Substitutions in a nanobody designed against FbpA

The target is the Fur-regulated basic protein FbpA from Bacillus.

Target sequence: MRERKYSVDERTYTLLEYGKEYLKKTYKETNGASIDPRTLTDEEIMSHGLEFLNERMMEDENVFEIKC

Starting nanobody, numbered sequentially along the chain: QVQLVESGGGLVQAGGSLRLSCAASGSVTSDDYMGWYRQAPGKQRDFLAVIMPYGRTVYADSVKGRFTISRDNAKNTAYLQMNSLKVEDTAVYYCAAIIFDRRIKMYWGQGTQVTVSS

Predicted complex (target, then binder):
Amino acid sequence: MRERKYSVDERTYTLLEYGKEYLKKTYKETNGASIDPRTLTDEEIMSHGLEFLNERMMEDENVFEIKC
Amino acid sequence: QVQLVESGGGLVQAGGSLRLSCAASGSVTSDDYMGWYRQAPGKQRDFLAVIMPYGRTVYADSVKGRFTISRDNAKNTAYLQMNSLKVEDTAVYYCAAIIFDRRIKMYWGQGTQVTVSS
């Protein structure tokens, strides 16, 4: 049984926040050589968030909380 | 139990088309996300496409315009239509379910091989 139903907005926000977090870290670590997330659309950021989730899930260390 | 079963993989010539299917168990509902990833030998699994409730879709830049994800809620099945295939699209293609339940959970199918020959 599911504990809580999350809205489309809550889920979208969660994916956006993970995408931004990943891209900002990478941009800072490369001294601006990677993609600056401030230049991307929400869909582009979500694509990176979905890639980041996959990468972390393969590490089998992930507990990804819903961001609200 | 989440169960995902991919089908439709195979050998196809460059420039060709192929449609993948992913049948999901009833524990995956129309309110959950379904998506496609792929993994080439020696590489990490890459995001391709996701379909959300109410039909919203997100694509990786590398496949935008060539691949189309769709979903038939009555059959609890997602599809990936792949057009204009290239040799670099050769990979094992995985269906994914993304479930938001206190945390984000990802479940995978067994994968289906797609081989694009020139």

All structures and binding outcomes here are computed predictions, and none is a laboratory measurement.

Step 1. The D32R/R56G/R103G variant, modelled with the target, appears to bind more weakly than the starting design. Binder D32 loses the negative charge that pairs with target R2, while the glycines replace arginines that only graze target T12, M46 and V63 to I66. The variant cannot be placed reliably, so the broken charge pair is only a possible cause. The starting design stays.

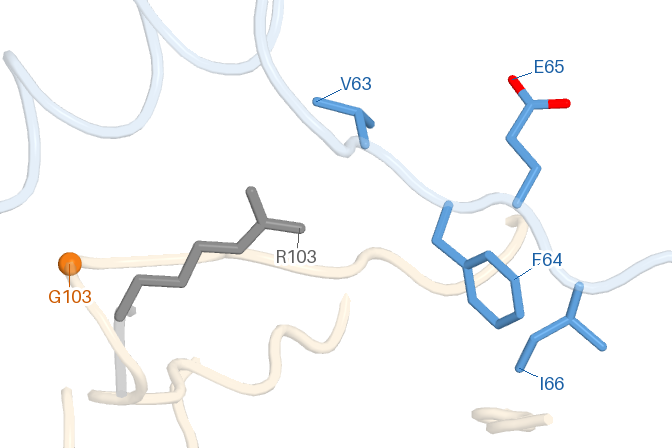
Binder substitution R103G, with the old side chain in gray, the new residue in orange and target V63, F64, E65 and I66 in blue. These views use one predicted model apiece and draw its polar contacts as dashes; the discussion ignores those that don't recur across predictions.

Step 2. With T29S/Y33D/D101T/M106Y, the predicted interface is far better than that of the starting design. In the binder's CDR1 loop, Y33 lay against target R11 and L15, whereas D33 forms a salt bridge with R11. Binder S29 gains a hydrogen bond to target K5, which also pairs with binder D32. In CDR3, T101 rests on target E3, R4 and K5, where the aspartate touched R2. Binder Y106 keeps the methionine's contact with target M57, gives up L53 and adds a backbone hydrogen bond to N62. Better charge matching plausibly contributes, though no substitution is tested alone. All four are carried forward.

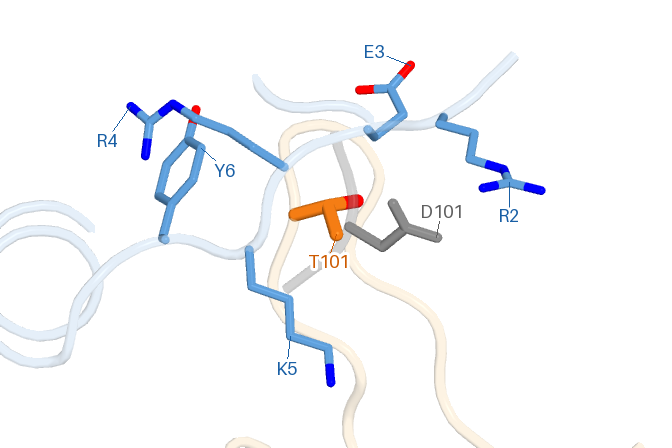
Binder substitution D101T with target R2, E3, R4, K5 and Y6.

Step 3. After M52I/V58I/I104V, the binder is predicted to hold the target more loosely than the best design so far does. Branched I52 loses the flexible methionine's packing against target V8 and R11. The shorter V104 keeps its backbone bond to target F64 but no longer reaches L53, while binder I58 meets the same partners as the valine. Lost packing may outweigh the contacts gained elsewhere, and the set is dropped.

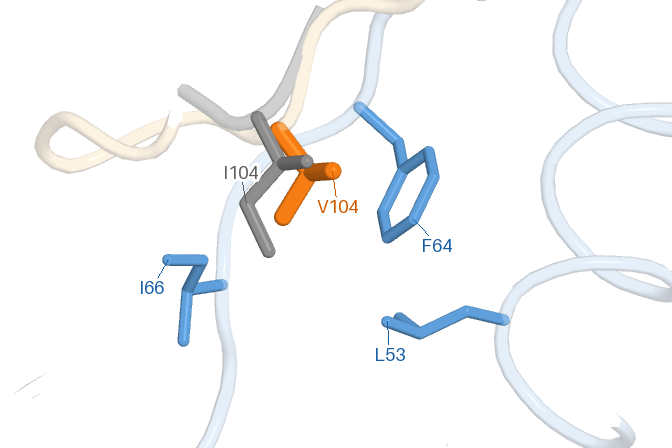
Binder substitution I104V with target L53, F64 and I66.

Step 4. If the binder undergoes D31E/D32L/Y59T/F100G, its complex is expected to form far less readily. Glycine removes the binder's F100 ring from among target Y6, R11, T14 and L15, and L32 cannot form a salt bridge with target K5. Binder D31 and Y59 were bonding through backbone atoms, so their replacement may matter less. No dependable binding geometry emerges, and the step 2 design stands.

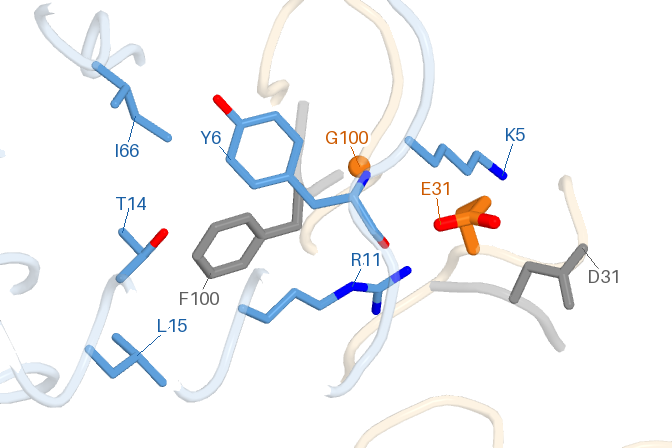
Binder F100G and D31E, laid onto the earlier pose, with target K5, Y6, R11, T14 and L15.

Step 5. Modelled in the complex, D31A/V50L/R56M/V58H seems a much weaker binder. Binder A31 loses the backbone hydrogen bond to target R11, and M56 loses the arginine's contacts with target V8 and T12. Binder L50 still touches target L50, but H58 leaves the patch of target M46, S47 and L50, which may suit an aliphatic side chain better than a polar ring. None of the four is kept.

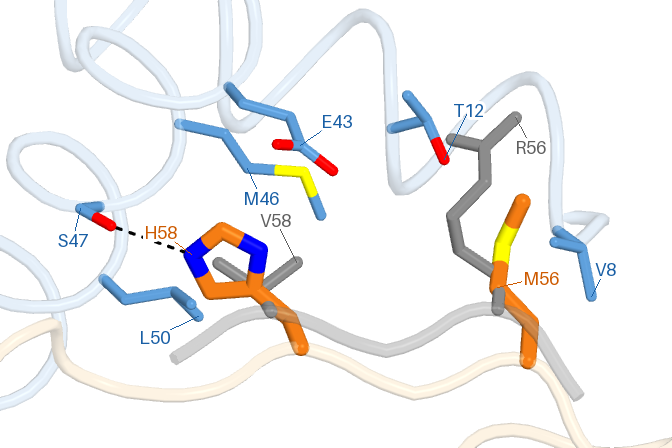
Binder V58H and R56M with target V8, T12, M46, S47 and L50.

Step 6. The computed interface for P53I/F100V/R103N is far worse than that of the best design so far. Beforehand, binder P53 sits against target V8 and R11, and R103 against target E3 and E65. Valine at binder position 100 is hydrophobic but probably too small to replace the ring. The variant's own contacts are too uncertain to apportion the loss, and it is discarded.

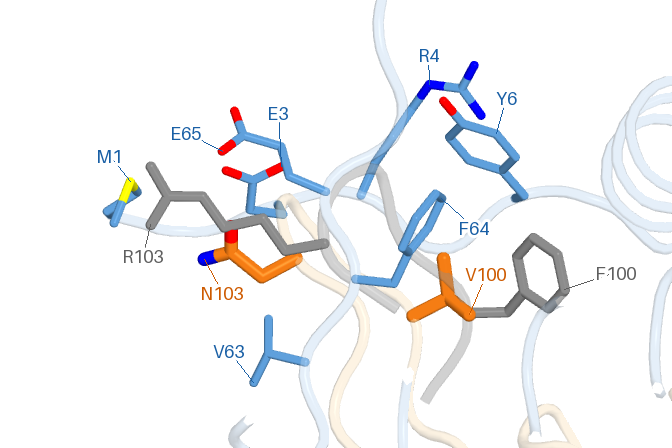
Binder F100V and R103N, laid onto the earlier pose, with target E3, R4, Y6, V63 and E65.

Step 7. After D33F/T101D/Y106M, the predicted grip on the target is looser. Binder F33 touches target R11 and L15 but forms no salt bridge, D101 puts a negative charge near target E3, and M106 touches target L53 without the backbone bond to N62. The binder also shifts, separating its D32 from target K5. This near reversal of step 2 supports the value of those three positions as a group, and it is not retained.

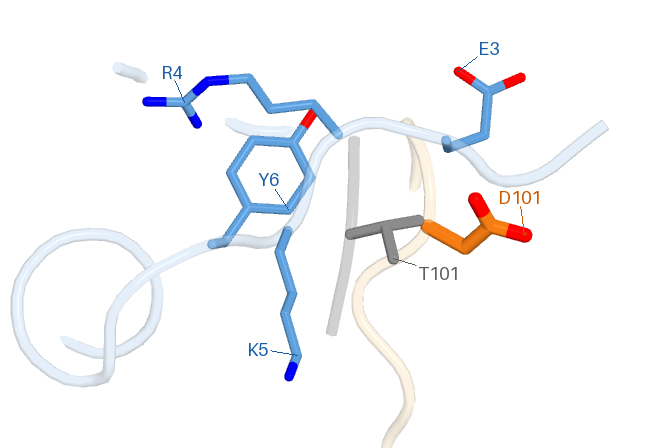
Binder substitution T101D with target E3, R4, K5 and Y6.

Step 8. With T57V/F100R/T101W/R102S, the complex is predicted to form far less readily. Binder T57 had no lasting contact, but R100 brings a positive charge to a site bordered by target R11, and W101 adds bulk where threonine met target E3 to K5. Binder S102 cannot reproduce the arginine's salt bridge with target E65. Any of these could contribute, since the model settles on no clear arrangement. The set is dropped.

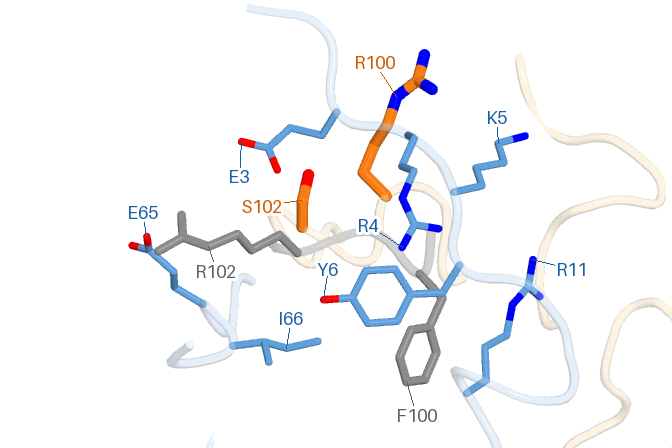
Binder R102S and F100R, laid onto the earlier pose, with target E3, Y6, R11, E65 and I66.

Step 9. The modelled S29N/D31R/D33S/V58I variant appears to bind much more weakly. It alters binder residues that touched target K5, R11 and the M46 patch, and its placement is uncertain. Two acidic side chains near target R11 disappear and an arginine arrives, which plausibly turns attraction into repulsion. The step 2 design remains the best so far.

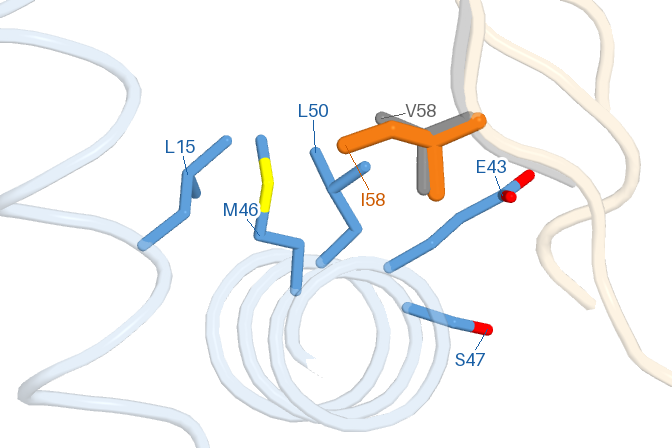
Binder V58I, laid onto the earlier pose, with target M46, S47 and L50.

Step 10. For R56I/F100E/Y106T, the predicted interface is far poorer. The binder gives up the arginine that bonds to target T12 and two aromatic rings, one beside target Y6 and L15 and one on M57. No trustworthy pose results. Although target R11 is nearby, glutamate may be ill suited to the partly nonpolar site of binder F100. Nothing is carried forward.

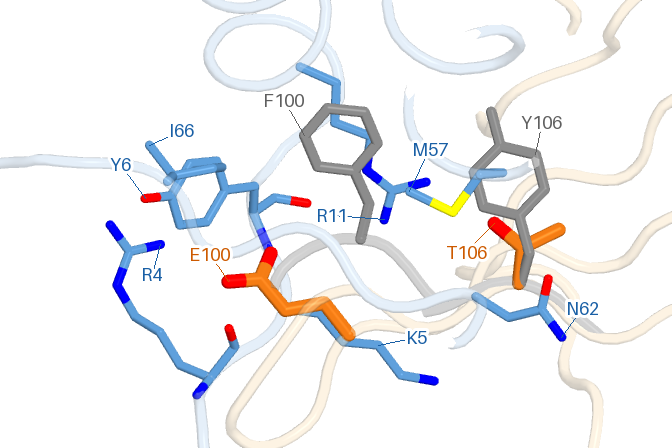
Binder F100E and Y106T, laid onto the earlier pose, with target Y6, R11, M57 and N62.

Step 11. After D33Y/F100L/Y106F, the binder is expected to hold on far more loosely. Binder Y33 lacks the charge that pairs with target R11, L100 replaces a flat ring with a branched chain, and F106 removes a hydroxyl from the ring lying on target M57. Preserving hydrophobic character is apparently not enough in this combination. The new contacts cannot be established, and the variant is set aside.

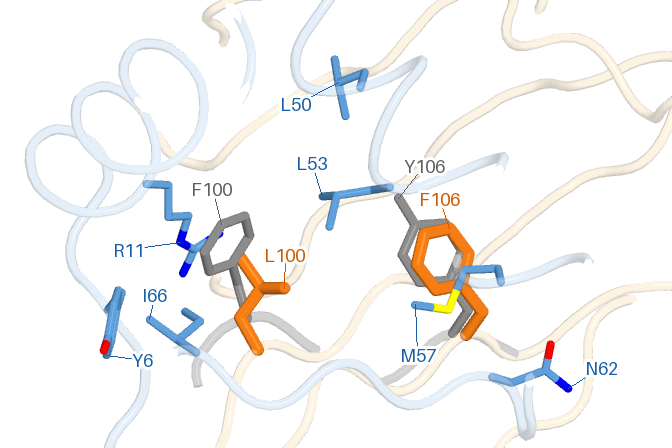
Binder F100L and Y106F, laid onto the earlier pose, with target Y6, R11, L53, M57 and N62.

Step 12. If the binder takes S27G/G55S/V58I, its complex is predicted to form more readily. Binder positions 27 and 55 make no persistent contact before or after, and I58 covers target M46, S47 and L50 as valine did. Elsewhere, binder Y37 gains a hydrogen bond to the backbone of target L50, while R56 loses one to target T12. The contacts do not clearly explain the gain. This becomes the best design so far, so the losses in steps 3 and 9 need not reflect on V58I itself.

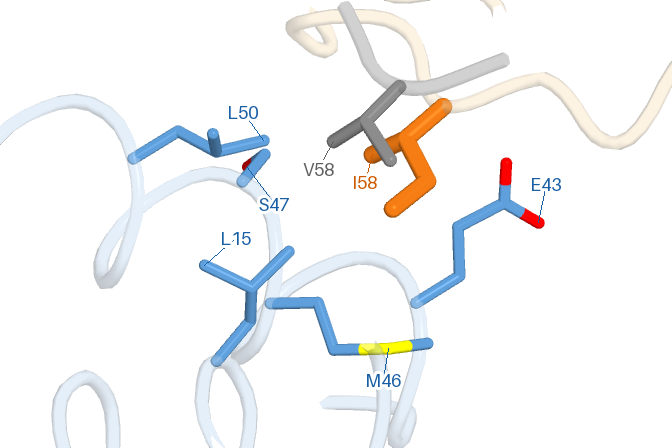
Binder substitution V58I with target L15, E43, M46, S47 and L50.

Step 13. In the modelled complex, D32S/P53L/Y59Q seems a weaker binder. Binder S32 only brushes target K5, where aspartate formed a salt bridge, and L53 loses the proline's close fit against target V8 and R11. Binder position 59 stays peripheral. A new salt bridge from binder K105 to target E3 apparently fails to compensate, and the step 12 design stays.

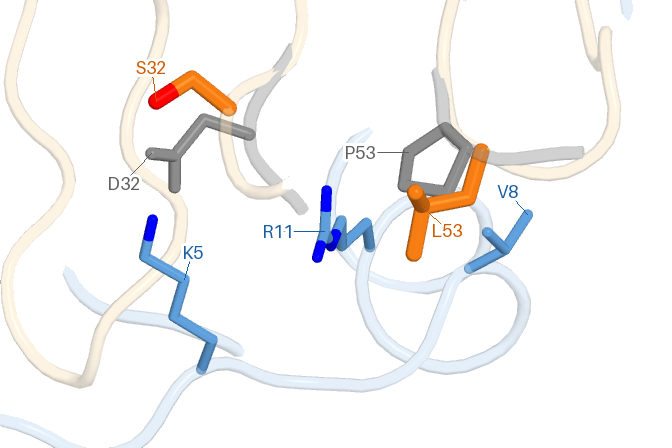
Binder P53L and D32S with target K5, V8 and R11.

Step 14. The interface computed for D33Y/I99G/I104R is far worse than that of the best design so far. The binder again loses its acidic partner for target R11, and R104 introduces a long, charged chain where isoleucine lay against target F64 and E65. Binder I99 scarcely met the target, but glycine there could loosen CDR3. Without a reliable structure these remain inferences, and the set is discarded.

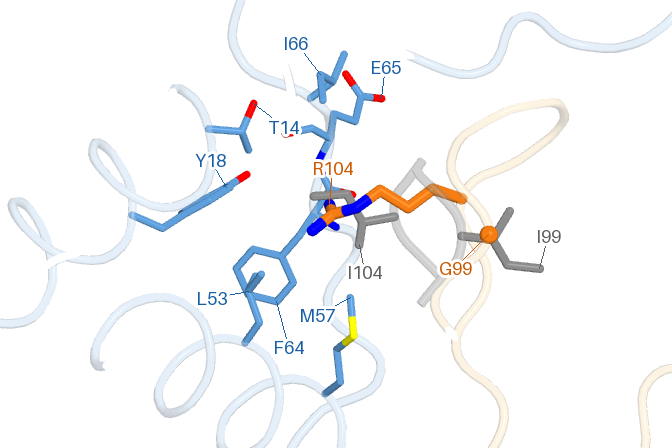
Binder I104R and I99G, laid onto the earlier pose, with target L53, M57, F64, E65 and I66.

Step 15. After D32E/I104L/Y106D, the predicted hold on the target is much looser. Two substitutions are conservative, lengthening the acid that pairs with target K5 and reshaping the side chain on target F64. The third puts a carboxylate where tyrosine covered target L53 and M57, a nonpolar surface likely to disfavor it. The variant has no well-defined pose to separate these effects and is not kept.

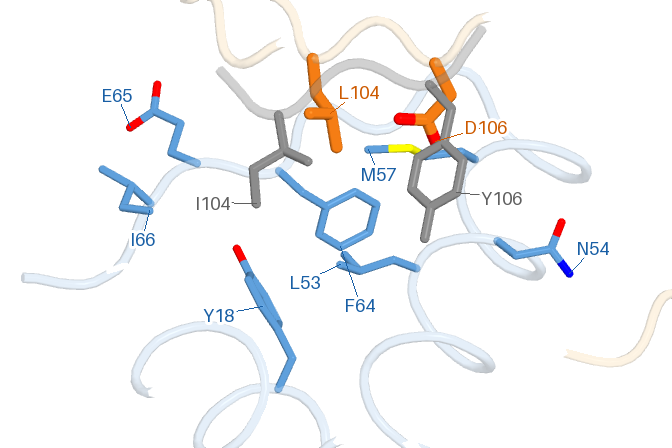
Binder I104L and Y106D, laid onto the earlier pose, with target L53, N54, M57, F64 and I66.

Step 16. With D32Y/Y59Q/T101K, the complex is expected to form far less readily. Binder Y59 was a marginal contact, whereas D32 and T101 both touched target K5. Removing an acid and adding a lysine there could create repulsion, although the model gives no firm placement. The step 12 design stands.

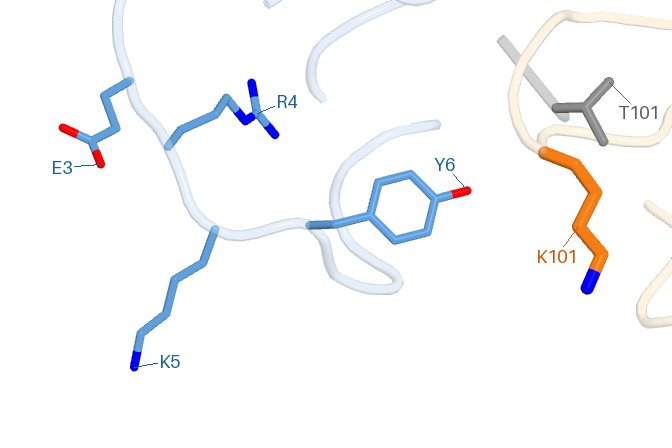
Binder substitution T101K with target E3, R4, K5 and Y6.

Step 17. The I58V/Y59N/T101D/R102G variant is modelled as a much weaker binder. Binder V58 keeps the same partners, and N59 gains hydrogen bonds to target E43. However, binder D101 approaches the like-charged target E3, as in step 7, and G102 loses both the salt bridge to target E65 and the backbone bond to I66. These CDR3 changes probably outweigh the added bonds, and the variant is dropped.

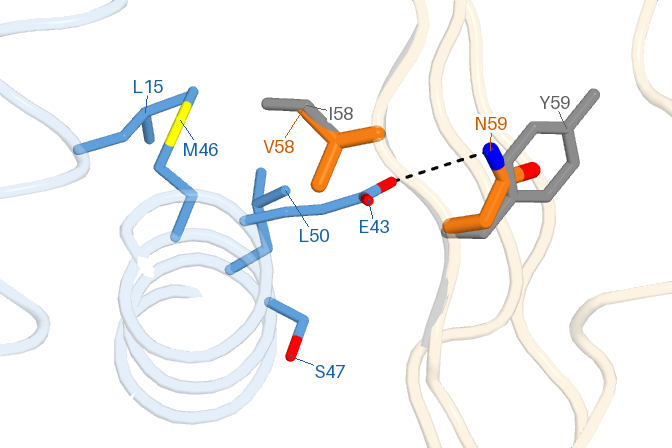
Binder I58V and Y59N with target E43, M46, S47 and L50.

Step 18. For S29T/R56K/Y106R, the predicted interface is better than that of the best design so far. Binder Y106 lay on target L53 and M57. R106 keeps the M57 contact, hydrogen bonds to target N54 and N62, and pairs its backbone with that of N62. Arginine may suit this site by combining an aliphatic stem with a polar tip. Binder K56 also adds packing on target T12 to that on V8, while position 29 still only grazes target K5, so the credit cannot be assigned to one change. All three are kept.

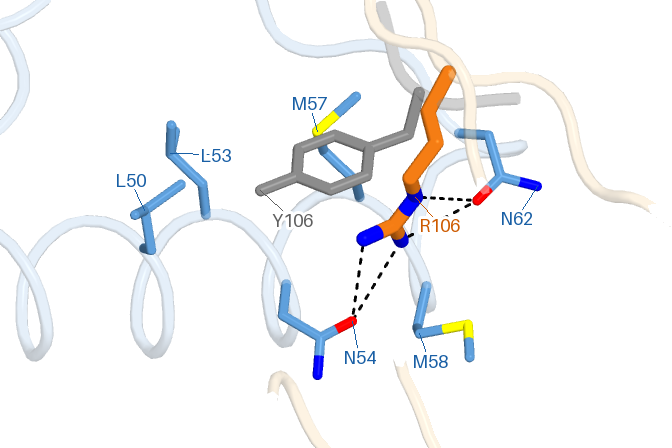
Binder substitution Y106R with target L53, N54, M57, M58 and N62.

The best design overall is that of step 18. It differs from the start by S27G/Y33D/G55S/R56K/V58I/D101T/M106R, has a confidently modelled interface and is predicted to bind far better.

Final sequence: QVQLVESGGGLVQAGGSLRLSCAASGGVTSDDDMGWYRQAPGKQRDFLAVIMPYSKTIYADSVKGRFTISRDNAKNTAYLQMNSLKVEDTAVYYCAAIIFTRRIKRYWGQGTQVTVSS

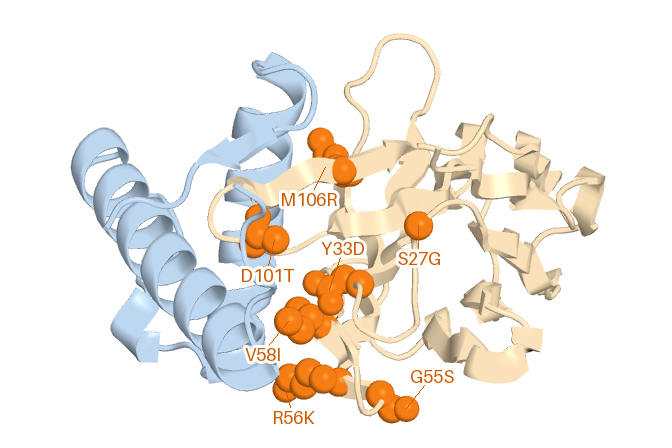
The whole final complex, with the target in pale blue, the binder in pale orange and side chains that differ from the start as orange spheres.

The predictions favor a binder whose CDR3 runs along the target's C-terminal strand, with backbone hydrogen bonds from positions 102, 104 and 106 to target I66, F64 and N62. They favor phenylalanine at binder position 100 against target Y6, R11 and T14, a small neutral threonine at 101, and arginines at 102 and 103 near target E65. Isoleucine suits binder position 104, and position 106 does best with a side chain that covers target M57 while offering hydrogen bonds.

Outside CDR3, the favored binder has aspartates at 32 and 33 facing target K5 and R11, M52 and P53 against target V8 and R11, and an aliphatic residue at 58. Its framework residues Y37, R45, F47 and W108 line the target helix from S47 to M58.

The predictions disfavor combinations that replace binder F100, remove the acids at 32 or 33, put charge or bulk at 101, strip the arginine from 102, replace I104 or place an acid at 106. Because every step changes several residues, each of these preferences is an inference from grouped substitutions.